Tuning an antibody against a helix-turn-helix regulator

We start with an antibody Fv, a heavy and a light variable domain, set against a largely helical target, a helix-turn-helix transcriptional regulator from Cystobacterineae.

The target sequence is: MTARDMEATGRTLLAYLTEVRLARARELLNASDEAVSQVAHRVGYEDAATFTALFRRHHEQTPTAYRESSRGSAG

The starting antibody is: VH: EVQLVESGGGLVQPGGSLRLSCAASGFTLSLNFMHWVRQAPGKGLEWVASIISGIRYTSYADSVKGRFTISADTSKNTAYLQMNSLRAEDTAVYYCARAAFSYDDSGDYTLYFAYWGQGTLVTVSS VL: DIQMTQSPSSLSASVGDRVTITCRASQSISNYLAWYQQKPGKAPKLLIYSASTLQSGVPSRFSGSRSGTDFTLTISSLQPEDFATYYCQQLHYLPLTFGQGTKVEIK

Residues are numbered sequentially along each chain. Every structure here is a prediction, and every effect on binding is judged by computation rather than measured.

The heavy chain makes most of the contact. Its Leu31, Phe33, Ile52, Ile55, Tyr57, Phe101, Tyr109 and Leu111 line a target helix from Leu13 to Arg21, while heavy Tyr103 reaches target Leu54 and Arg57, and heavy Tyr115 meets target Glu46. The light chain touches target Thr9 and Arg11. Each mutant is compared with its parent, the best design so far.

We begin with heavy G26Q + L31F + Y109N. Gly26 grazes target His41, Leu31 rests on target Arg21 and Val43, and Tyr109 lies against target Thr18. This mutant is predicted to underperform the parent. Gln26 finds no steady partner, Phe31 adds target Arg24, and Asn109 moves to target Leu14. Losing the ring at 109 or crowding position 31 could be responsible, but we cannot separate the three mutations.

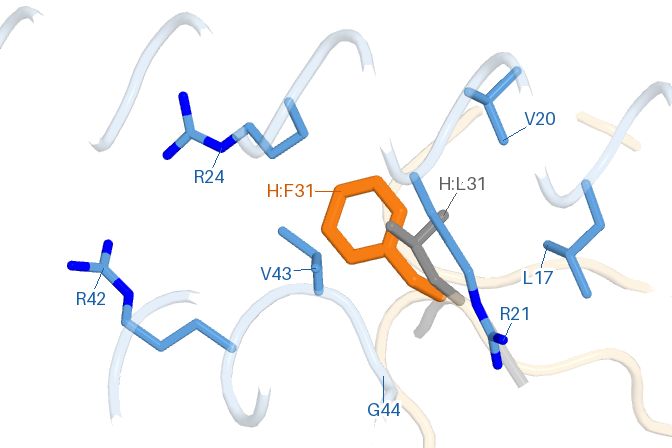
Heavy L31F near target Arg21, Arg24 and Val43, with the old side chain gray, the new one orange and target residues blue. The close-ups each come from a single predicted structure, whose polar contacts are dashed; the description keeps to bonds found in a majority of the models.

Next comes heavy Y109R + Y115R + light Y32R. These tyrosines respectively touch target Thr18, hydrogen-bond to Glu46 and hydrogen-bond to Arg11. The variant is predicted to bind more weakly than the parent. The pose shifts, and although Arg109 hydrogen-bonds to target Thr18 and Arg115 forms a salt bridge with target Glu46, light Arg32 has no lasting contact. Added positive charge may be unwelcome on a surface already rich in arginine.

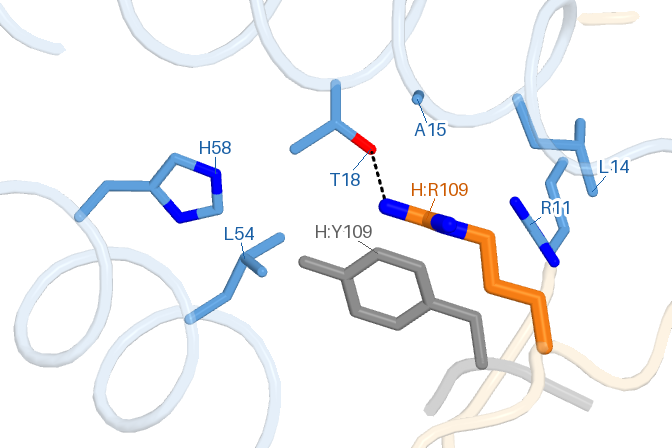
Heavy Y109R beside target Arg11, Leu14 and Thr18.

Heavy N32S shortens an asparagine that only brushes target Arg21 and Gly44. Once it is made, the modelled interaction is undermined. Ser32 has no steady contact, the antibody shifts, and heavy Ile52 and Tyr57 come off target Leu13. Perhaps the asparagine helps hold its loop in position.

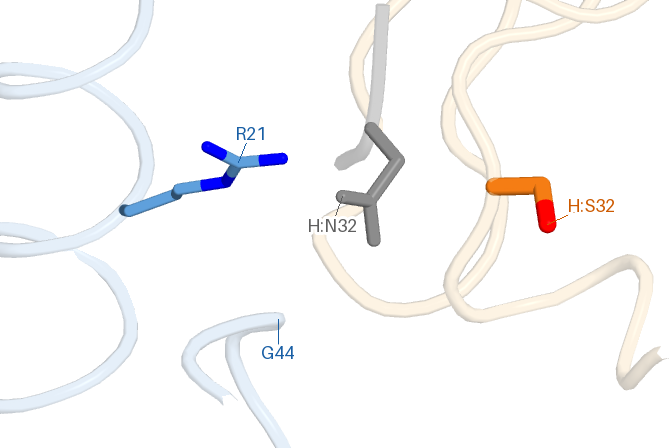
Heavy N32S with target Arg21 and Gly44.

Heavy F33L replaces a ring that sits on target Leu13. Predicted binding strength seems level with the parent's, so the parent stays, as it does after any tie. Leu33 covers the same residue, suggesting that this spot needs a hydrophobic group but not necessarily an aromatic one.

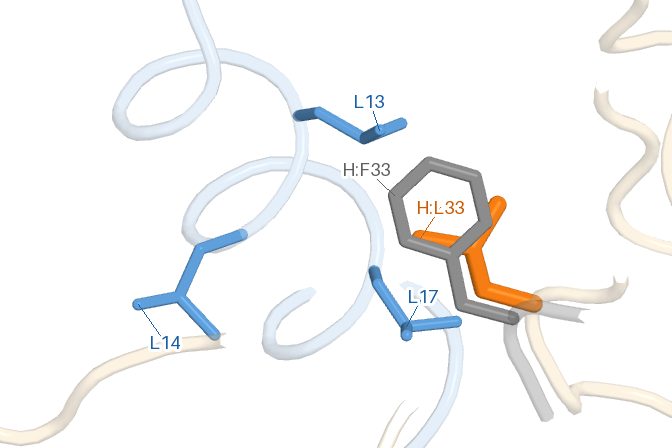
Heavy F33L beside target Leu13, Leu14 and Leu17.

With heavy G107M, a side chain appears where glycine just skims target Arg57. This binder is expected to match the parent. Met107 lies against target Leu54 and Arg57, but heavy Tyr103 loses its packing on Arg57, so one contact may simply be traded for another.

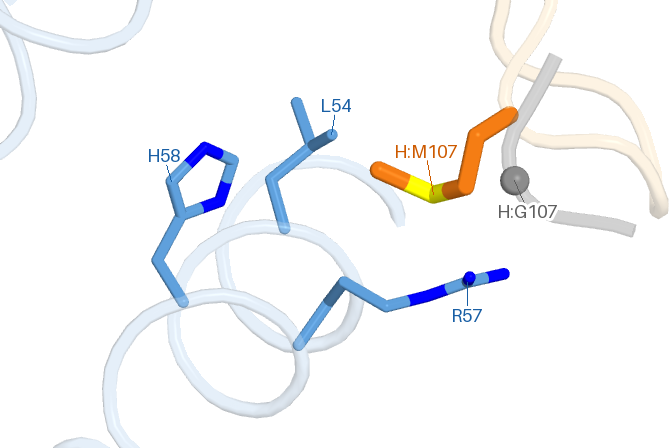
Heavy G107M near target Leu54, Arg57 and His58.

Now take heavy F27Y + T58F + light L94Y. Phe27 grazes target His41, and the other two have no steady partner. The variant is predicted to bind on par with the parent. Light Tyr94 reaches target Leu13, while heavy Tyr27 and Phe58 merely brush target His41 and Glu7. Heavy Tyr103 again slips off Arg57, and these rings at the rim bring no apparent net gain.

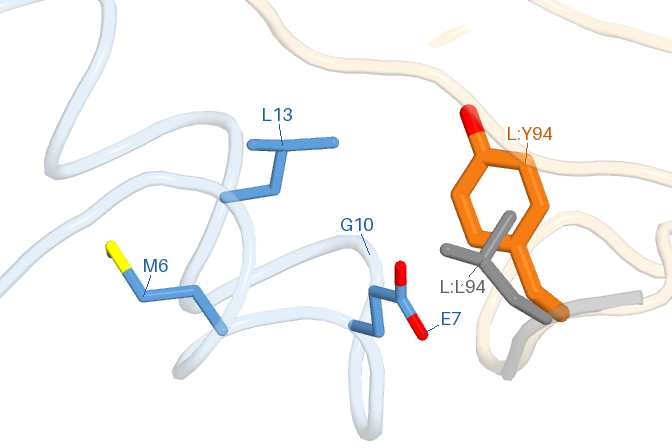
Light L94Y near target Glu7, Gly10 and Leu13.

Heavy A100S adds a hydroxyl to an alanine in faint contact with target Glu46. The predicted interaction is preserved. Ser100 hydrogen-bonds to the glutamate, but such a bond may do little more than replace one to water.

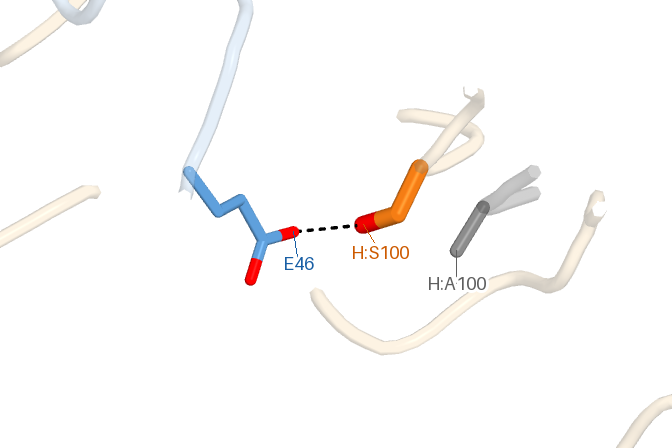
Heavy A100S with target Glu46.

Consider heavy S30G + F101D + light Y32W. Ser30 has no steady contact, Phe101 lies on target Leu17 and Arg21, and light Tyr32 hydrogen-bonds to target Arg11. Predicted binding strength comes out higher, and this mutant becomes the parent. In a shifted pose, Asp101 forms a salt bridge with target Arg21 and touches Leu14, while light Trp32 spreads over target Gly10, Arg11 and Leu14. Gly30 stays out of contact. Charge pairing and a broader ring are both plausible contributors, though neither is tested alone.

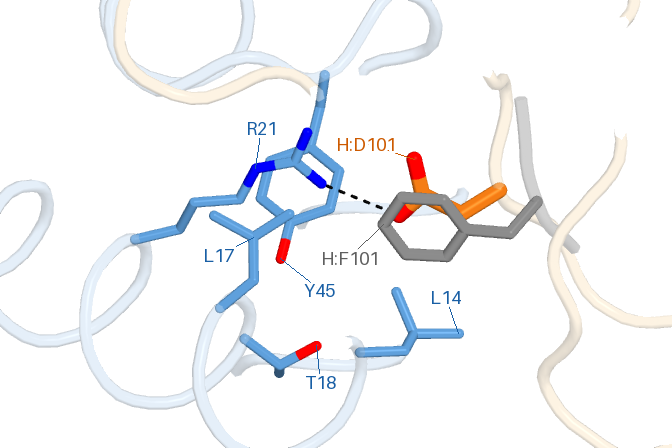
Heavy F101D among target Leu14, Leu17 and Arg21.

On that background, heavy L111F enlarges a leucine resting on target Leu14. This binder is predicted to outperform the parent, and we carry it forward. Phe111 covers target Gly10 as well as Leu14, and heavy Ile52 regains contacts with target Leu13 and Leu17 that were lost in the shift. Glycine leaves a hollow on a helix surface, and the ring probably fills it better than leucine can.

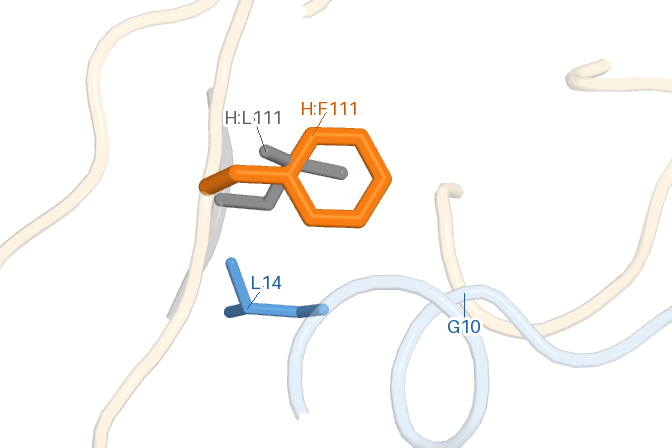
Heavy L111F with target Gly10 and Leu14.

In heavy Y57R + D101S + light L94R, we replace the tyrosine on target Leu13, the aspartate paired with target Arg21, and a leucine that now packs and makes a backbone hydrogen bond at target Ala8. The variant is expected to bind more weakly than the parent. Arg57 of the heavy chain moves to target Tyr16, light Arg94 lies on target Leu13, and Ser101 keeps only glancing contacts. The missing salt bridge is a likely cost, though charge near the hydrophobic patch may also matter.

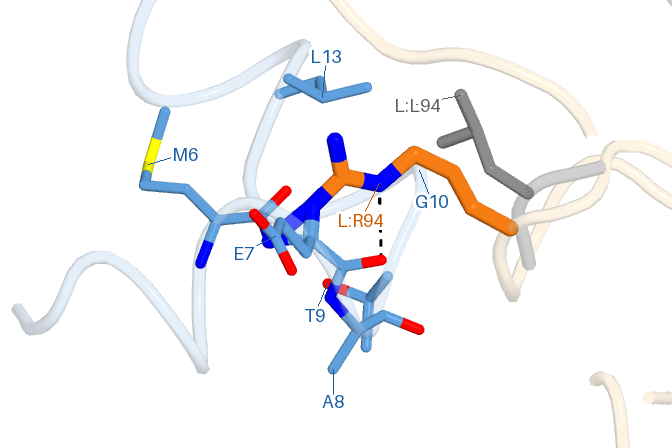
Light L94R near target Ala8, Thr9 and Leu13.

Heavy L31Y changes a leucine now nestled among target Leu17, Arg21, Arg24 and Val43. The modelled interaction is undermined. Tyr31 keeps the backbone hydrogen bond to Arg21 and reaches Val20, but no longer packs against Leu17 or Arg21. The pose moves, and heavy Arg98 loses a hydrogen bond to the backbone of target Gly44. Together with the earlier phenylalanine mutant, this suggests a site better sized for leucine than for a ring.

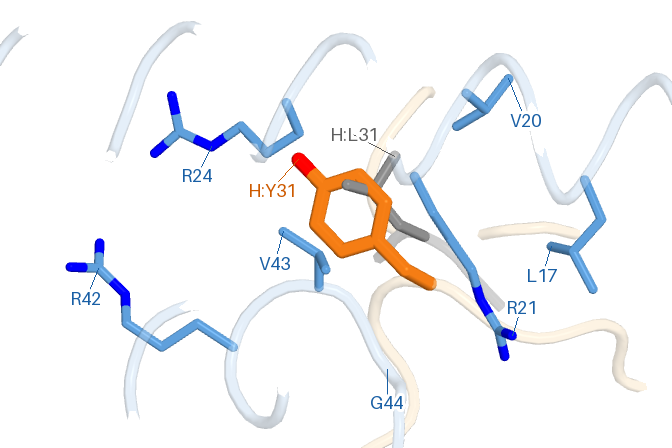
Heavy L31Y among target Leu17, Val20, Arg21, Arg24 and Val43.

Heavy Y115W replaces the tyrosine that both lies against target Glu46 and hydrogen-bonds to it. Predicted binding strength seems higher than the parent's, so this is our new parent. Trp115 keeps the packing without the hydrogen bond, and heavy Arg98 now presses against Glu46 too. The larger ring may help seat the glutamate beside that arginine.

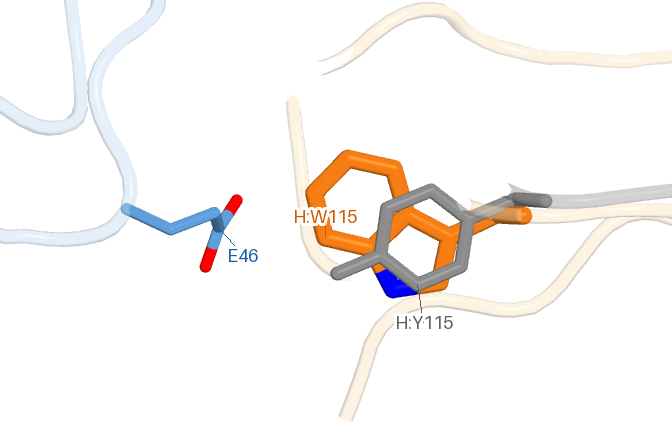
Heavy Y115W with target Glu46.

We turn to heavy Y109G + light W32Y + H92V. Tyr109 by now spans target Leu14, Thr50 and Leu54, Trp32 covers target Gly10 and Arg11, and His92 shares a backbone hydrogen bond with Gly10. This binder is predicted to underperform the parent by a wide margin. Gly109 scarcely reaches Leu14, light Tyr32 has no stable contact, and the backbone bond of Val92 goes to target Leu13 as the pose shifts. Stripping away so much aromatic surface probably unseats the antibody, though no single mutation can be blamed.

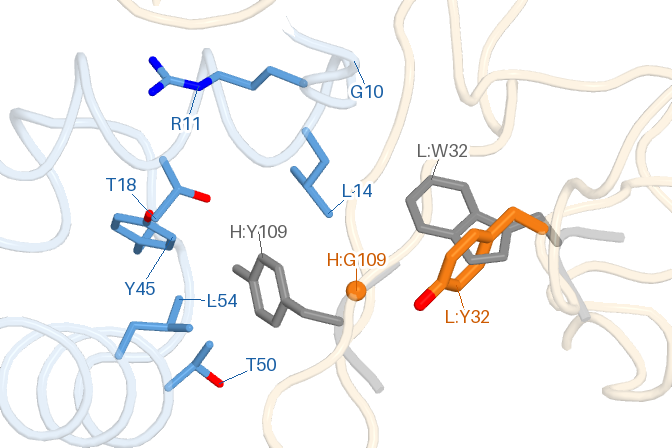
Heavy Y109G and light W32Y with target Gly10, Arg11, Leu14, Thr50 and Leu54.

Light L91Q alters a leucine that only grazes target Gly10. The variant is predicted to show weaker binding than the parent. Gln91 grazes the same residue, so the contacts offer no explanation. The leucine may support the antibody's own loops.

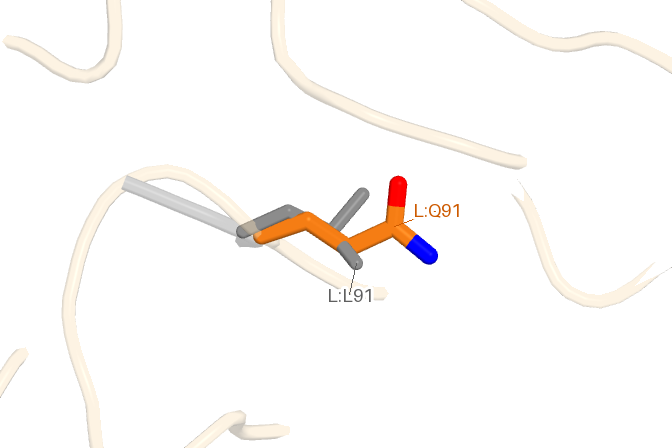
Light L91Q, with no target residue close enough to be drawn.

Next is heavy N32S + D108Q + light L91N. Asn32 brushes target Arg21 and Gly44, Asp108 forms a salt bridge with target Arg11, and Leu91 skims target Gly10. The computed interaction is again undermined. The salt bridge is gone, and all three new residues make only marginal contact. That lost charge pair could matter, but mutations at heavy 32 and light 91 have each been unfavorable alone.

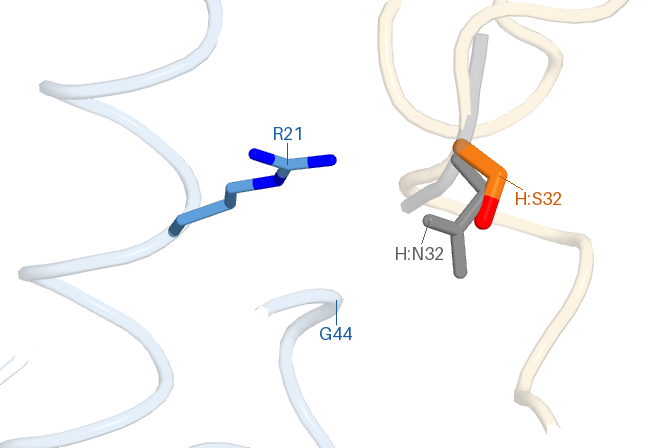
Heavy N32S beside target Arg21 and Gly44.

Light Y93I replaces a ring lying on target Thr9. Predicted binding strength seems level with the parent's. Ile93 only brushes target Ala8, Thr9 and Gly10, which suggests that this edge contact contributes little.

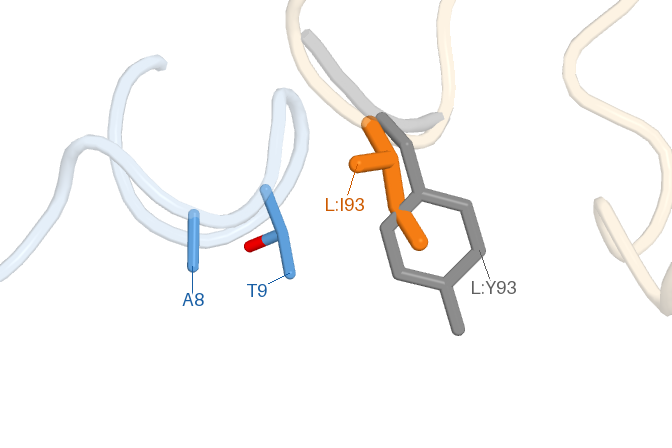
Light Y93I near target Ala8 and Thr9.

Heavy F111Y adds a hydroxyl to the ring over target Gly10 and Leu14. This binder is expected to match the parent. Tyr111 keeps both contacts, so the ring appears to be what counts, and the hydroxyl is merely tolerated.

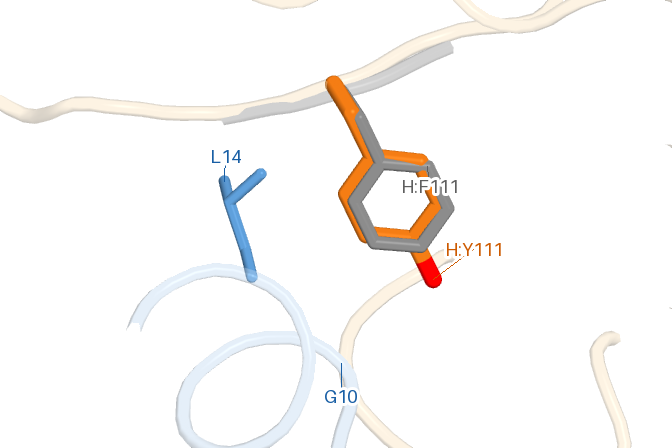
Heavy F111Y with target Gly10 and Leu14.

Heavy Y103W enlarges the ring on target Leu54 and Arg57. The variant is predicted to bind on par with the parent. Trp103 also reaches target Thr50 and Ala53, yet the wider footprint brings no evident benefit, and the contacts do not tell us why.

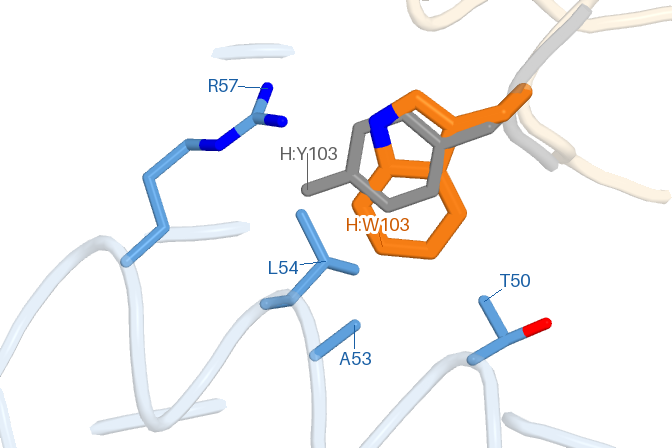
Heavy Y103W against target Thr50, Ala53, Leu54 and Arg57.

The best design overall therefore carries heavy S30G + F101D + L111F + Y115W + light Y32W. It is predicted to bind far better than the starting antibody, and its interface is modelled with confidence.

Its sequence is: VH: EVQLVESGGGLVQPGGSLRLSCAASGFTLGLNFMHWVRQAPGKGLEWVASIISGIRYTSYADSVKGRFTISADTSKNTAYLQMNSLRAEDTAVYYCARAADSYDDSGDYTFYFAWWGQGTLVTVSS VL: DIQMTQSPSSLSASVGDRVTITCRASQSISNWLAWYQQKPGKAPKLLIYSASTLQSGVPSRFSGSRSGTDFTLTISSLQPEDFATYYCQQLHYLPLTFGQGTKVEIK

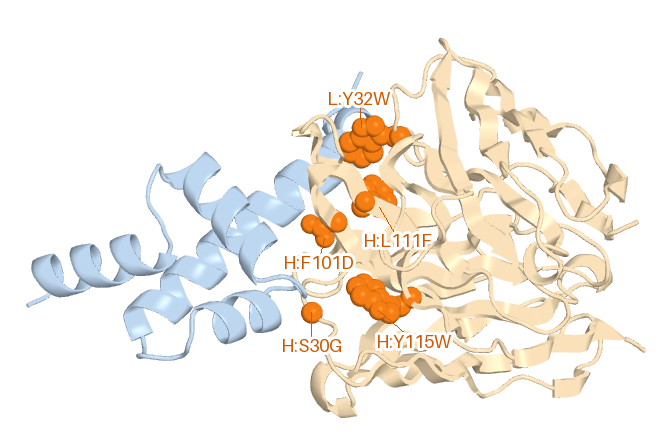
The final complex, with the target pale blue, the antibody pale orange and the side chains that differ from the start as orange spheres.

So what does this target want? The predictions favor hydrophobic cover along its Gly10 to Val20 helix: phenylalanine or tyrosine at heavy 111, phenylalanine or leucine at heavy 33, and leucine at heavy 31, with heavy Ile52, Ile55 and Tyr57 alongside. The best model also lays light Trp32 over target Gly10 and Arg11, and heavy Tyr109 across target Leu14, Thr50 and Leu54, though these two are only ever changed in combination. Either tyrosine or tryptophan serves at heavy 103.

Around that core, the predictions favor matched charges. Heavy Asp101 and Asp108 face target Arg21 and Arg11, and heavy Arg98 pairs with target Glu46, with tryptophan preferred beside it at heavy 115. They argue against a ring at heavy 31, against swapping interface aromatics for arginines or small residues, and against serine at heavy 32 or a polar side chain at light 91, even though those two positions hardly meet the target. Extra contacts at the rim, by themselves, bring little predicted gain.